Nanobody design against a bacterial pyridoxamine 5'-phosphate oxidase N-terminal domain-containing protein

A lysine on an exposed strand stood at the middle of the site on this bacterial protein, with hydrophobic side chains on one side and a glutamate on the other. All structures here were modeled and all binding outcomes predicted from them, with nothing measured.

Target sequence: MAKIVSDNLLVRIAKKGEVKIIDLGKLFNDNPNRVISVMGTVNEDGSPNTAPISLFYAPEDKTIIAGMVKTSQTVANIKRDGRLIIEVLYEGDIGFGISGQGKIIKAPLDCSDATLAVKIEVSGVKRDTSPAQIITSGPKSTLRSEKAGEYEKSVLNEIRNS

Starting nanobody: EVQLVESGGGLVQAGGFLRLSCELRGSTLSSYSVAWFRQAPGKEREFVAGMTIILSYAEFVKGRFTISRDNAKSTVYLQMSSLKPEDTAIYFCARPSYSTDDYRAEEMSYWGRGTQVTVSS

This is the structural model for those sequences.
């Protein structure tokens, strides 16, 4: 099992004659809607659920605000049980699991009747990289339409201001 | 053609400060992987600091150097403080062909010409 390396988004690791510093909050904020991550949540029967999430904003080191579709299984799970983990895979050998507790803070968003905001209080970060492999890229995406791009911008703008 | 152009080296007294610059030219580099290496006379090149989203520092740096970047200028900086005579070396910036936080000299694809840092006691 991977070791917890931080209790917040600013991660410091001392290993093998090096010191590494990773600011996961800055990763999200500098790459809006481009850090496609896998969020794990707990189903009613206790089984795991996962979904891709990318609409993140990190206002400070212990907090992530995420925009989510209100009818998703992820949201249904968070309403019942706020335990979650965000697995981040990105270029530069980024492999981190961010554990936290999610709570709905606004539903719906002003910009979208179908979207809500979840506030995530970060409780721990683990590094999930392999000793045998370097992660050279994470998931990539392109917009389905210009309208989808306008939606993403409006959601990101609202969660940055909430 | 990718070019890496270092500047900012010079002569400084122990305890002093320098800021090295590495300007990236000739590519649309979306990757954040840039590293500083140094080479003292008679020694092999050794890793100093590297930058993707992960900031990596050799243990001997011990908080004295800070790597940073200015994306608008396509420039990576090495802010050096509390300099010691042991820091005297030619400092090179380098880039691998892919984004990584595991910096080995033999895996760098592009090298700058280097800039001399001399720290007098």
């Amino acid at each position: 099992m991977a070791k917890i390396v931080s209790d917040n988004l600013l991660v410091r690791i001392a290993k093998k004659g090096e010191v590494k510093i990773i600011d996961l909050g800055k990763l999200f904020n500098d790459n809006p809607n481009r850090v496609i991550s896998v969020m794990g949540t707990v189903n009613e029967d206790g089984s795991p659920n996962t979904a891709p999430i990318s609409l993140f904003y990190a206002p400070e080191d212990k907090t992530i605000i995420a925009g989510m579709v209100k009818t998703s299984q992820t949201v249904a799970n968070i309403k019942r049980d706020g335990r979650l983990i965000i697995e981040v895979l990105y270029e530069g050998d980024i492999g981190f699991g961010i554990s936290g507790q999610g709570k709905i803070i606004k539903a719906p968003l002003d910009c979208s009747d179908a979207t809500l905001a979840v506030k995530i209080e970060v409780s721990g970060v683990k590094r999930d990289t392999s000793p045998a492999q370097i992660i050279t890229s994470g998931p990539k995406s392109t917009l389905r339409s210009e309208k989808a791009g306008e939606y993403e911008k409006s959601v990101l703008n609202e969660i940055r201001n909430s | 053609e990718v070019q890496l152009v270092e500047s900012g080296g010079g002569l400084v007294q122990a305890g002093g400060f320098l800021r090295l610059s590495c300007e990236l030219r000739g590519s649309t580099l979306s990757s954040y992987s840039v590293a500083w290496f140094r080479q003292a006379p008679g020694k092999e090149r050794e890793f100093v600091a590297g930058m993707t989203i992960i900031l990596s520092y050799a243990e001997f740096v011990k908080g004295r150097f800070t790597i940073s970047r200015d994306n608008a200028k396509s420039t990576v900086y090495l802010q050096m403080s509390s300099l010691k005579p042991e820091d005297t070396a030619i400092y090179f910036c380098a880039r691998p062909s892919y984004s990584t936080d595991d910096y080995r000299a033999e895996e760098m694809s592009y090298w700058g010409r280097g800039t001399q840092v001399t720290v007098s006691s």

Numbering runs sequentially along each chain, not by an antibody scheme. The binder's CDR2 lay along the target strand, with backbone hydrogen bonds from Leu55, Tyr57 and Glu59 to target Ile21, Val19 and Gly17, respectively. Binder Ser56 hydrogen-bonded to the central lysine, Lys20, while Asp101 in CDR3 formed salt bridges with it and target Arg127. Each trial was compared with the best design so far, called the reference.

Trial 1 swapped Glu59 to Asn, which was predicted to be harmless. The backbone bond and packing with target Gly17 remained, and the asparagine added packing on Glu18 and a hydrogen bond to its backbone. The extra contacts brought no evident gain, and the starting design stayed the reference.

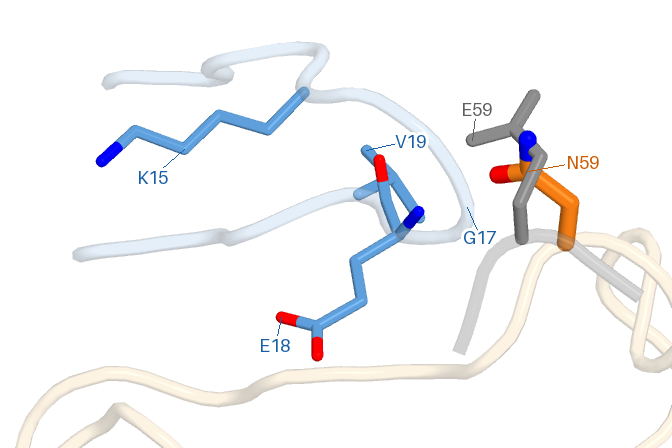
Glu59 to Asn beside target Lys15, Gly17, Glu18 and Val19, with the old side chain gray, the new one orange and target residues blue. The close-ups each come from a single predicted structure, whose polar contacts are dashed; the discussion ignores those that don't recur across predictions.

Trial 2, Ser99 to Asn in CDR3, scored about level with the reference. Serine had only grazed target Gly92, and asparagine grazed Gly92 and Ile134. Neither engaged the target firmly, and the swap was not kept.

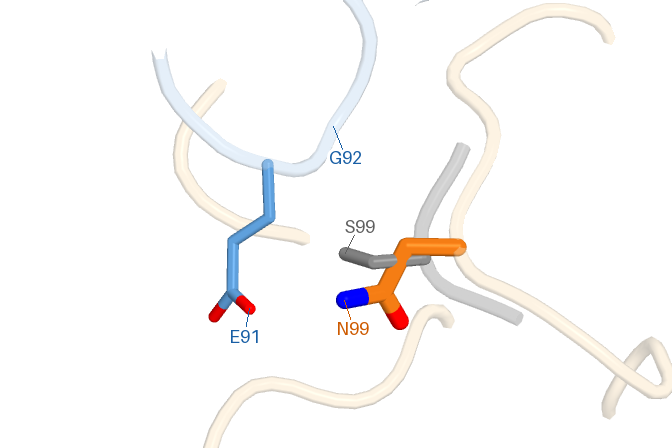
Ser99 to Asn near target Glu91 and Gly92.

Trial 3 combined Ser31 to Asn, Ser99 to Asn and Ala105 to Pro, and the variant was more likely to bind, by the model. In CDR1, Ser31 had just brushed target Glu91, whereas Asn31 packed on it and formed a hydrogen bond, a natural pairing of amide and carboxylate. Asn99 still made only glancing contacts, and position 105 had no lasting contact before or after. Elsewhere, binder Ile53 gained packing on target Ile22, and binder Thr100 on Ile134. The Glu91 bond was a plausible contributor, though it was never isolated. All three swaps entered the reference.

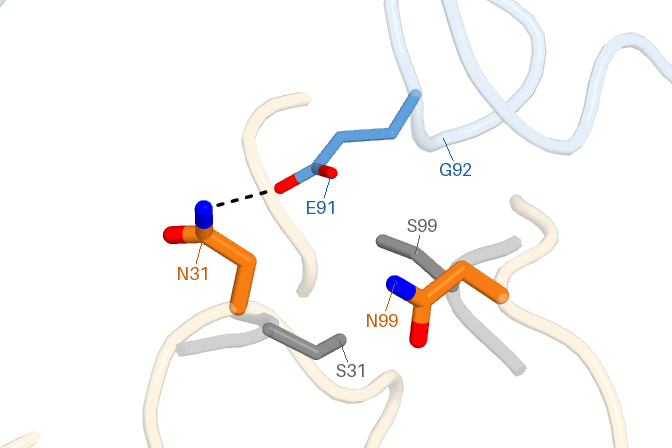
Ser99 to Asn and Ser31 to Asn with target Glu91 and Gly92.

Trial 4 made Leu55 to Trp, Tyr57 to Ser and Thr100 to Glu, and scored far below the reference. The model could no longer place the binder reliably. Leu55 and Tyr57 had paired with the target strand, with Tyr57 also packing on Ile21, and Thr100 had rested on Ile134. Losing the ring, adding bulk at 55 or putting a charge beside an isoleucine could each have been responsible.

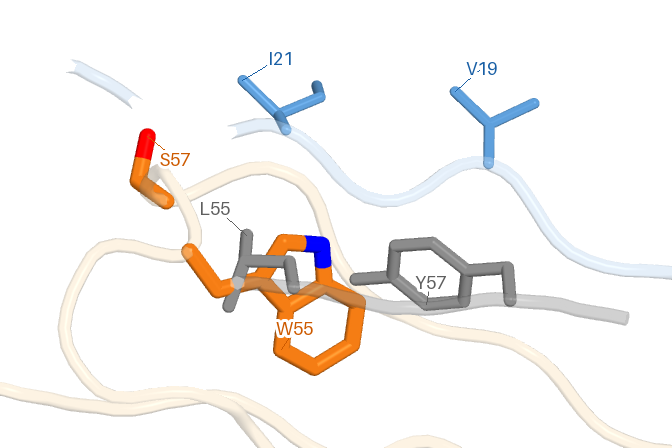
Leu55 to Trp and Tyr57 to Ser with target Val19 and Ile21.

In trial 5, Leu55 to Trp, Tyr57 to Asn and Ala58 to Thr were together predicted to be very harmful. No dependable pose emerged. Ala58 had lain only lightly against target Gly17 and Glu18. As in trial 4, tryptophan at 55 came with a small polar residue at 57, so their effects on the strand pairing could not be separated.

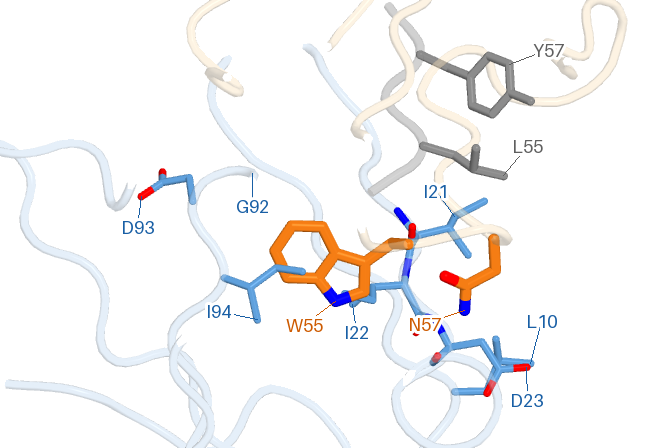
Leu55 to Trp and Tyr57 to Asn, laid onto the earlier pose, with target Leu10, Ile21, Ile22, Asp23 and Gly92 to Ile94.

Trial 6 introduced Ser56 to Asn, Tyr57 to His and Glu59 to Asp, leaving the binder much less likely to bind, by the model. Its placement became uncertain. The original residues had bonded to target Lys20, Val19 and Gly17, so the swaps may have unsettled much of the paired strand at once.

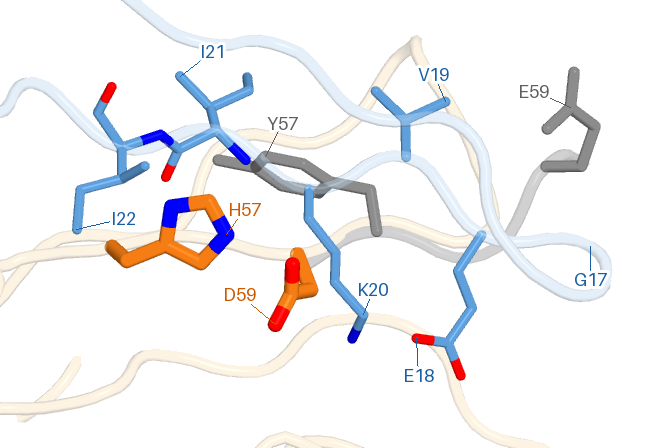
Tyr57 to His and Glu59 to Asp, laid onto the earlier pose, along target Gly17 to Ile22.

Trial 7 tested Ile54 to Ala, Leu55 to Val and Tyr57 to Val, and scored far below the reference. Here too the model found no convincing complex. Ile54 had packed on target Lys20, Ile22 and Ile94, and Tyr57 on Ile21. All the replacements were hydrophobic but smaller, suggesting that this surface needed enough bulk to cover it.

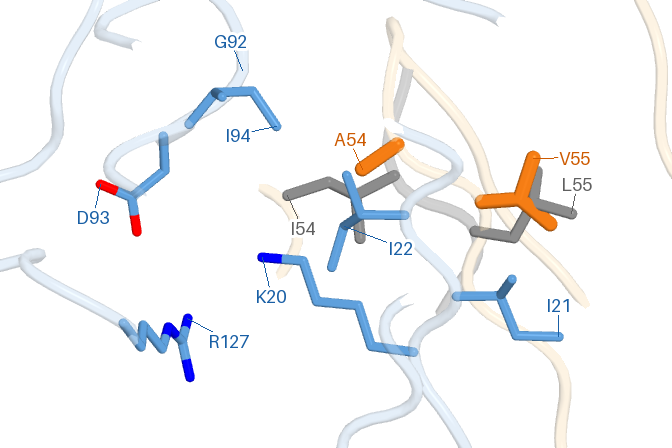
Ile54 to Ala and Leu55 to Val with target Lys20 to Ile22, Gly92 to Ile94 and Arg127.

Trial 8 brought Tyr57 to Phe, Asn99 to Tyr and Thr100 to Leu, a set predicted to be harmful. Phe57 preserved the backbone bond to target Val19 and the packing on Ile21. Tyr99 settled on target Ile134, while Leu100 lost threonine's contact there. Binder Ile53 traded Ile22 for Glu91, Tyr98 left Thr136, and Asp101 stopped packing on Lys20. The shifts hinted at a disturbed CDR3, but a role for the missing hydroxyl at 57 could not be excluded.

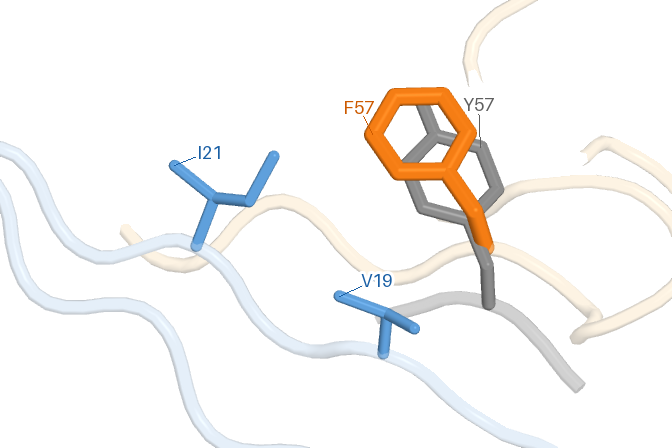
Tyr57 to Phe with target Val19 and Ile21.

Trial 9 swapped Ser56 to Thr alone, and the design was far more likely to bind, by the model. Threonine retained the hydrogen bond to target Lys20 and added packing on both Glu18 and Lys20. Its methyl group probably filled space between their long side chains, and its branched shape generally suits a strand. Binder Asn99 also settled on Gly92, while Tyr98 lost Thr136. This became the reference.

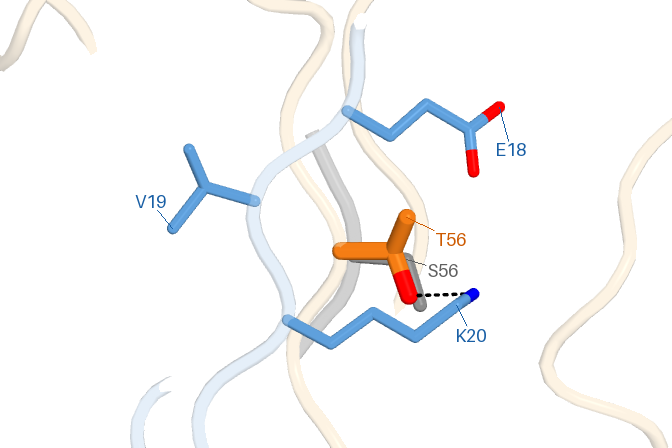
Ser56 to Thr with target Glu18, Val19 and Lys20.

Trial 10 joined Thr52 to Ile, Tyr57 to Phe and Thr100 to Pro, and was predicted to be strongly harmful. The binder had no trustworthy pose. Thr52 and Thr100 had only skimmed target Gly92 and Ile134, so their contacts explained little. Since Phe57 had kept the strand contacts in trial 8, altered loop shapes were a possible cause.

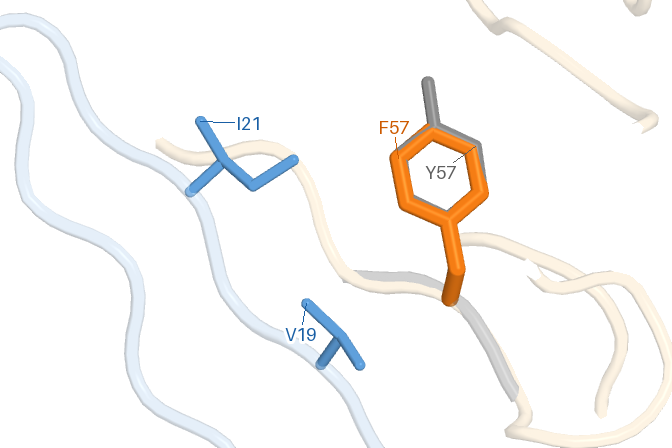
Tyr57 to Phe, laid onto the earlier pose, with target Val19 and Ile21.

Trial 11 made Thr52 to Asn, Glu59 to Asn and Arg104 to Glu, and scored above the reference. Asn52 turned a faint contact with target Gly92 into a hydrogen bond to its backbone. Asn59 again added packing and a hydrogen bond at Glu18, while neither residue at 104 held a contact. Binder Asn31 lost its packing on Glu91. Asn59 alone had been neutral earlier, making the Gly92 bond an appealing but unproven explanation. All three swaps were carried forward.

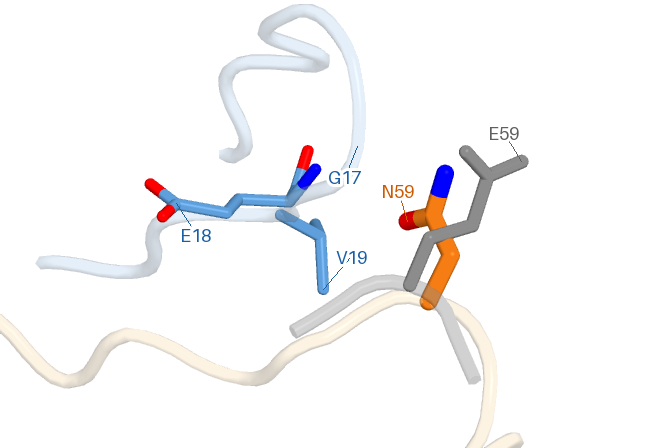
Glu59 to Asn with target Gly17, Glu18 and Val19.

In trial 12, Asn59 to Ser was predicted to be harmless. Serine kept the backbone pairing with target Gly17 and hydrogen-bonded to the backbones of Gly17 and Glu18, but no longer packed on Glu18. The main chain seemed to do most of the work here, and the reference kept Asn59.

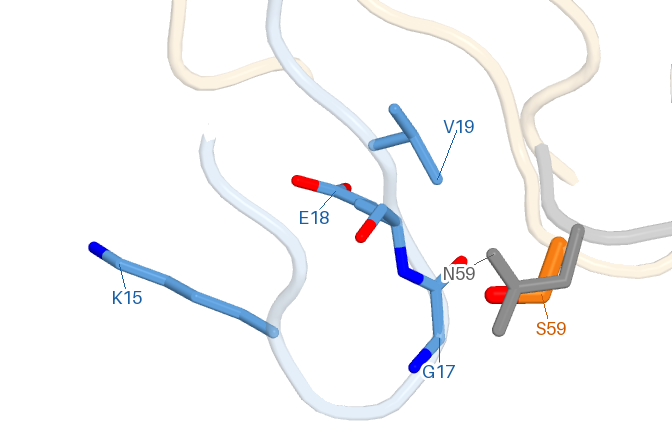
Asn59 to Ser with target Lys15, Gly17, Glu18 and Val19.

Trial 13, Ile54 to Thr, scored far below the reference. Isoleucine had packed on target Ile22 and Ile94, whereas the smaller, polar threonine touched Lys20 and Ile22 and missed Ile94. Binder Ile53 lost Ile22, Asn59 lost its bond to Glu18, and Asp101 lost its salt bridge with Lys20. Packing regained by Asn31 on Glu91 and Tyr98 on Thr136 did not compensate. Ile54 appeared to seat the surrounding interface as well as fill its own patch.

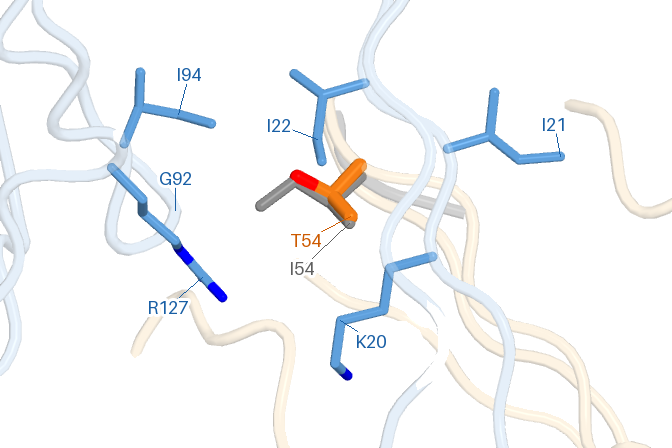
Ile54 to Thr with target Lys20 to Ile22, Gly92, Ile94 and Arg127.

Trial 14 changed Asp101 to Gln, which was predicted to be severely harmful. The model could not settle on a pose. Aspartate had packed on target Lys20, bonded to it through the backbone, and formed salt bridges with Lys20 and Arg127. The longer, neutral glutamine could not supply that charge pairing, which apparently outweighed any repulsion from nearby target Asp93.

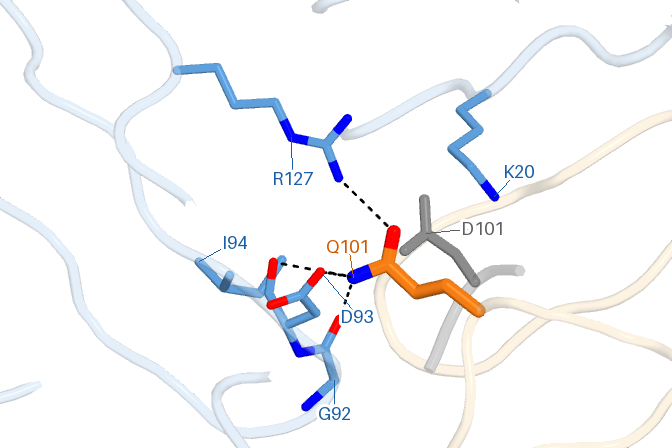
Asp101 to Gln with target Lys20, Gly92 to Ile94 and Arg127.

With Thr56 to Gln in trial 15, the binder was far less likely to bind, by the model. No reliable placement remained. Threonine had fitted against target Glu18 and Lys20 while bonding to the lysine. Glutamine can also form hydrogen bonds, but was probably too long and flexible for that space.

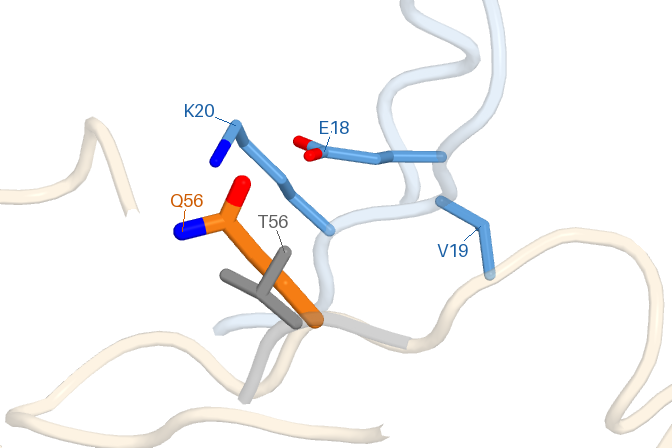
Thr56 to Gln, laid onto the earlier pose, with target Glu18, Val19 and Lys20.

The best design came from trial 11. It carried Asn31, Asn52, Thr56, Asn59, Asn99, Glu104 and Pro105, had a confidently modeled interface, and scored far above the start.

Final nanobody: EVQLVESGGGLVQAGGFLRLSCELRGSTLSNYSVAWFRQAPGKEREFVAGMNIILTYANFVKGRFTISRDNAKSTVYLQMSSLKPEDTAIYFCARPSYNTDDYEPEEMSYWGRGTQVTVSS

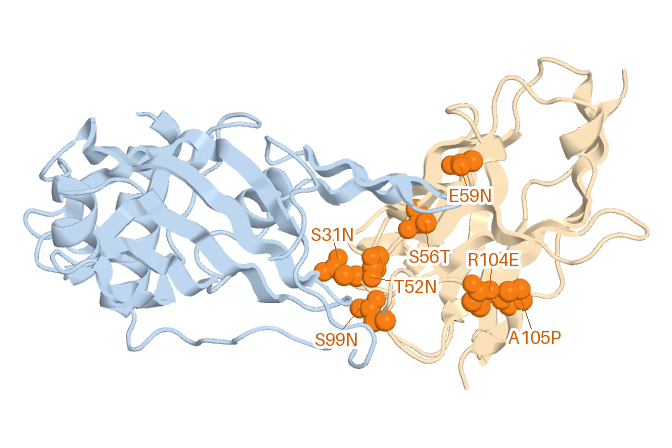
The whole final complex, with the target pale blue, the binder pale orange and side chains that differ from the start as orange spheres.

The predictions favored a binder that paired its CDR2 backbone with target Gly17, Val19 and Ile21 and held Lys20 with both a threonine at 56 and an aspartate at 101, the latter also reaching Arg127. They favored a full-sized hydrophobic residue at 54, beside Ile53, to cover target Ile22 and Ile94. Leu55 and Tyr57 looked worth keeping, since every variant that changed either scored lower, though neither was changed alone. Asparagines at 31 and 52 offered hydrogen bonds to target Glu91 and Gly92, with the credit shared among accompanying swaps, and position 59 accepted glutamate, asparagine or serine. The clearest changes to avoid, by the model, were a small polar residue at 54, a long side chain at 56 and loss of the aspartate at 101.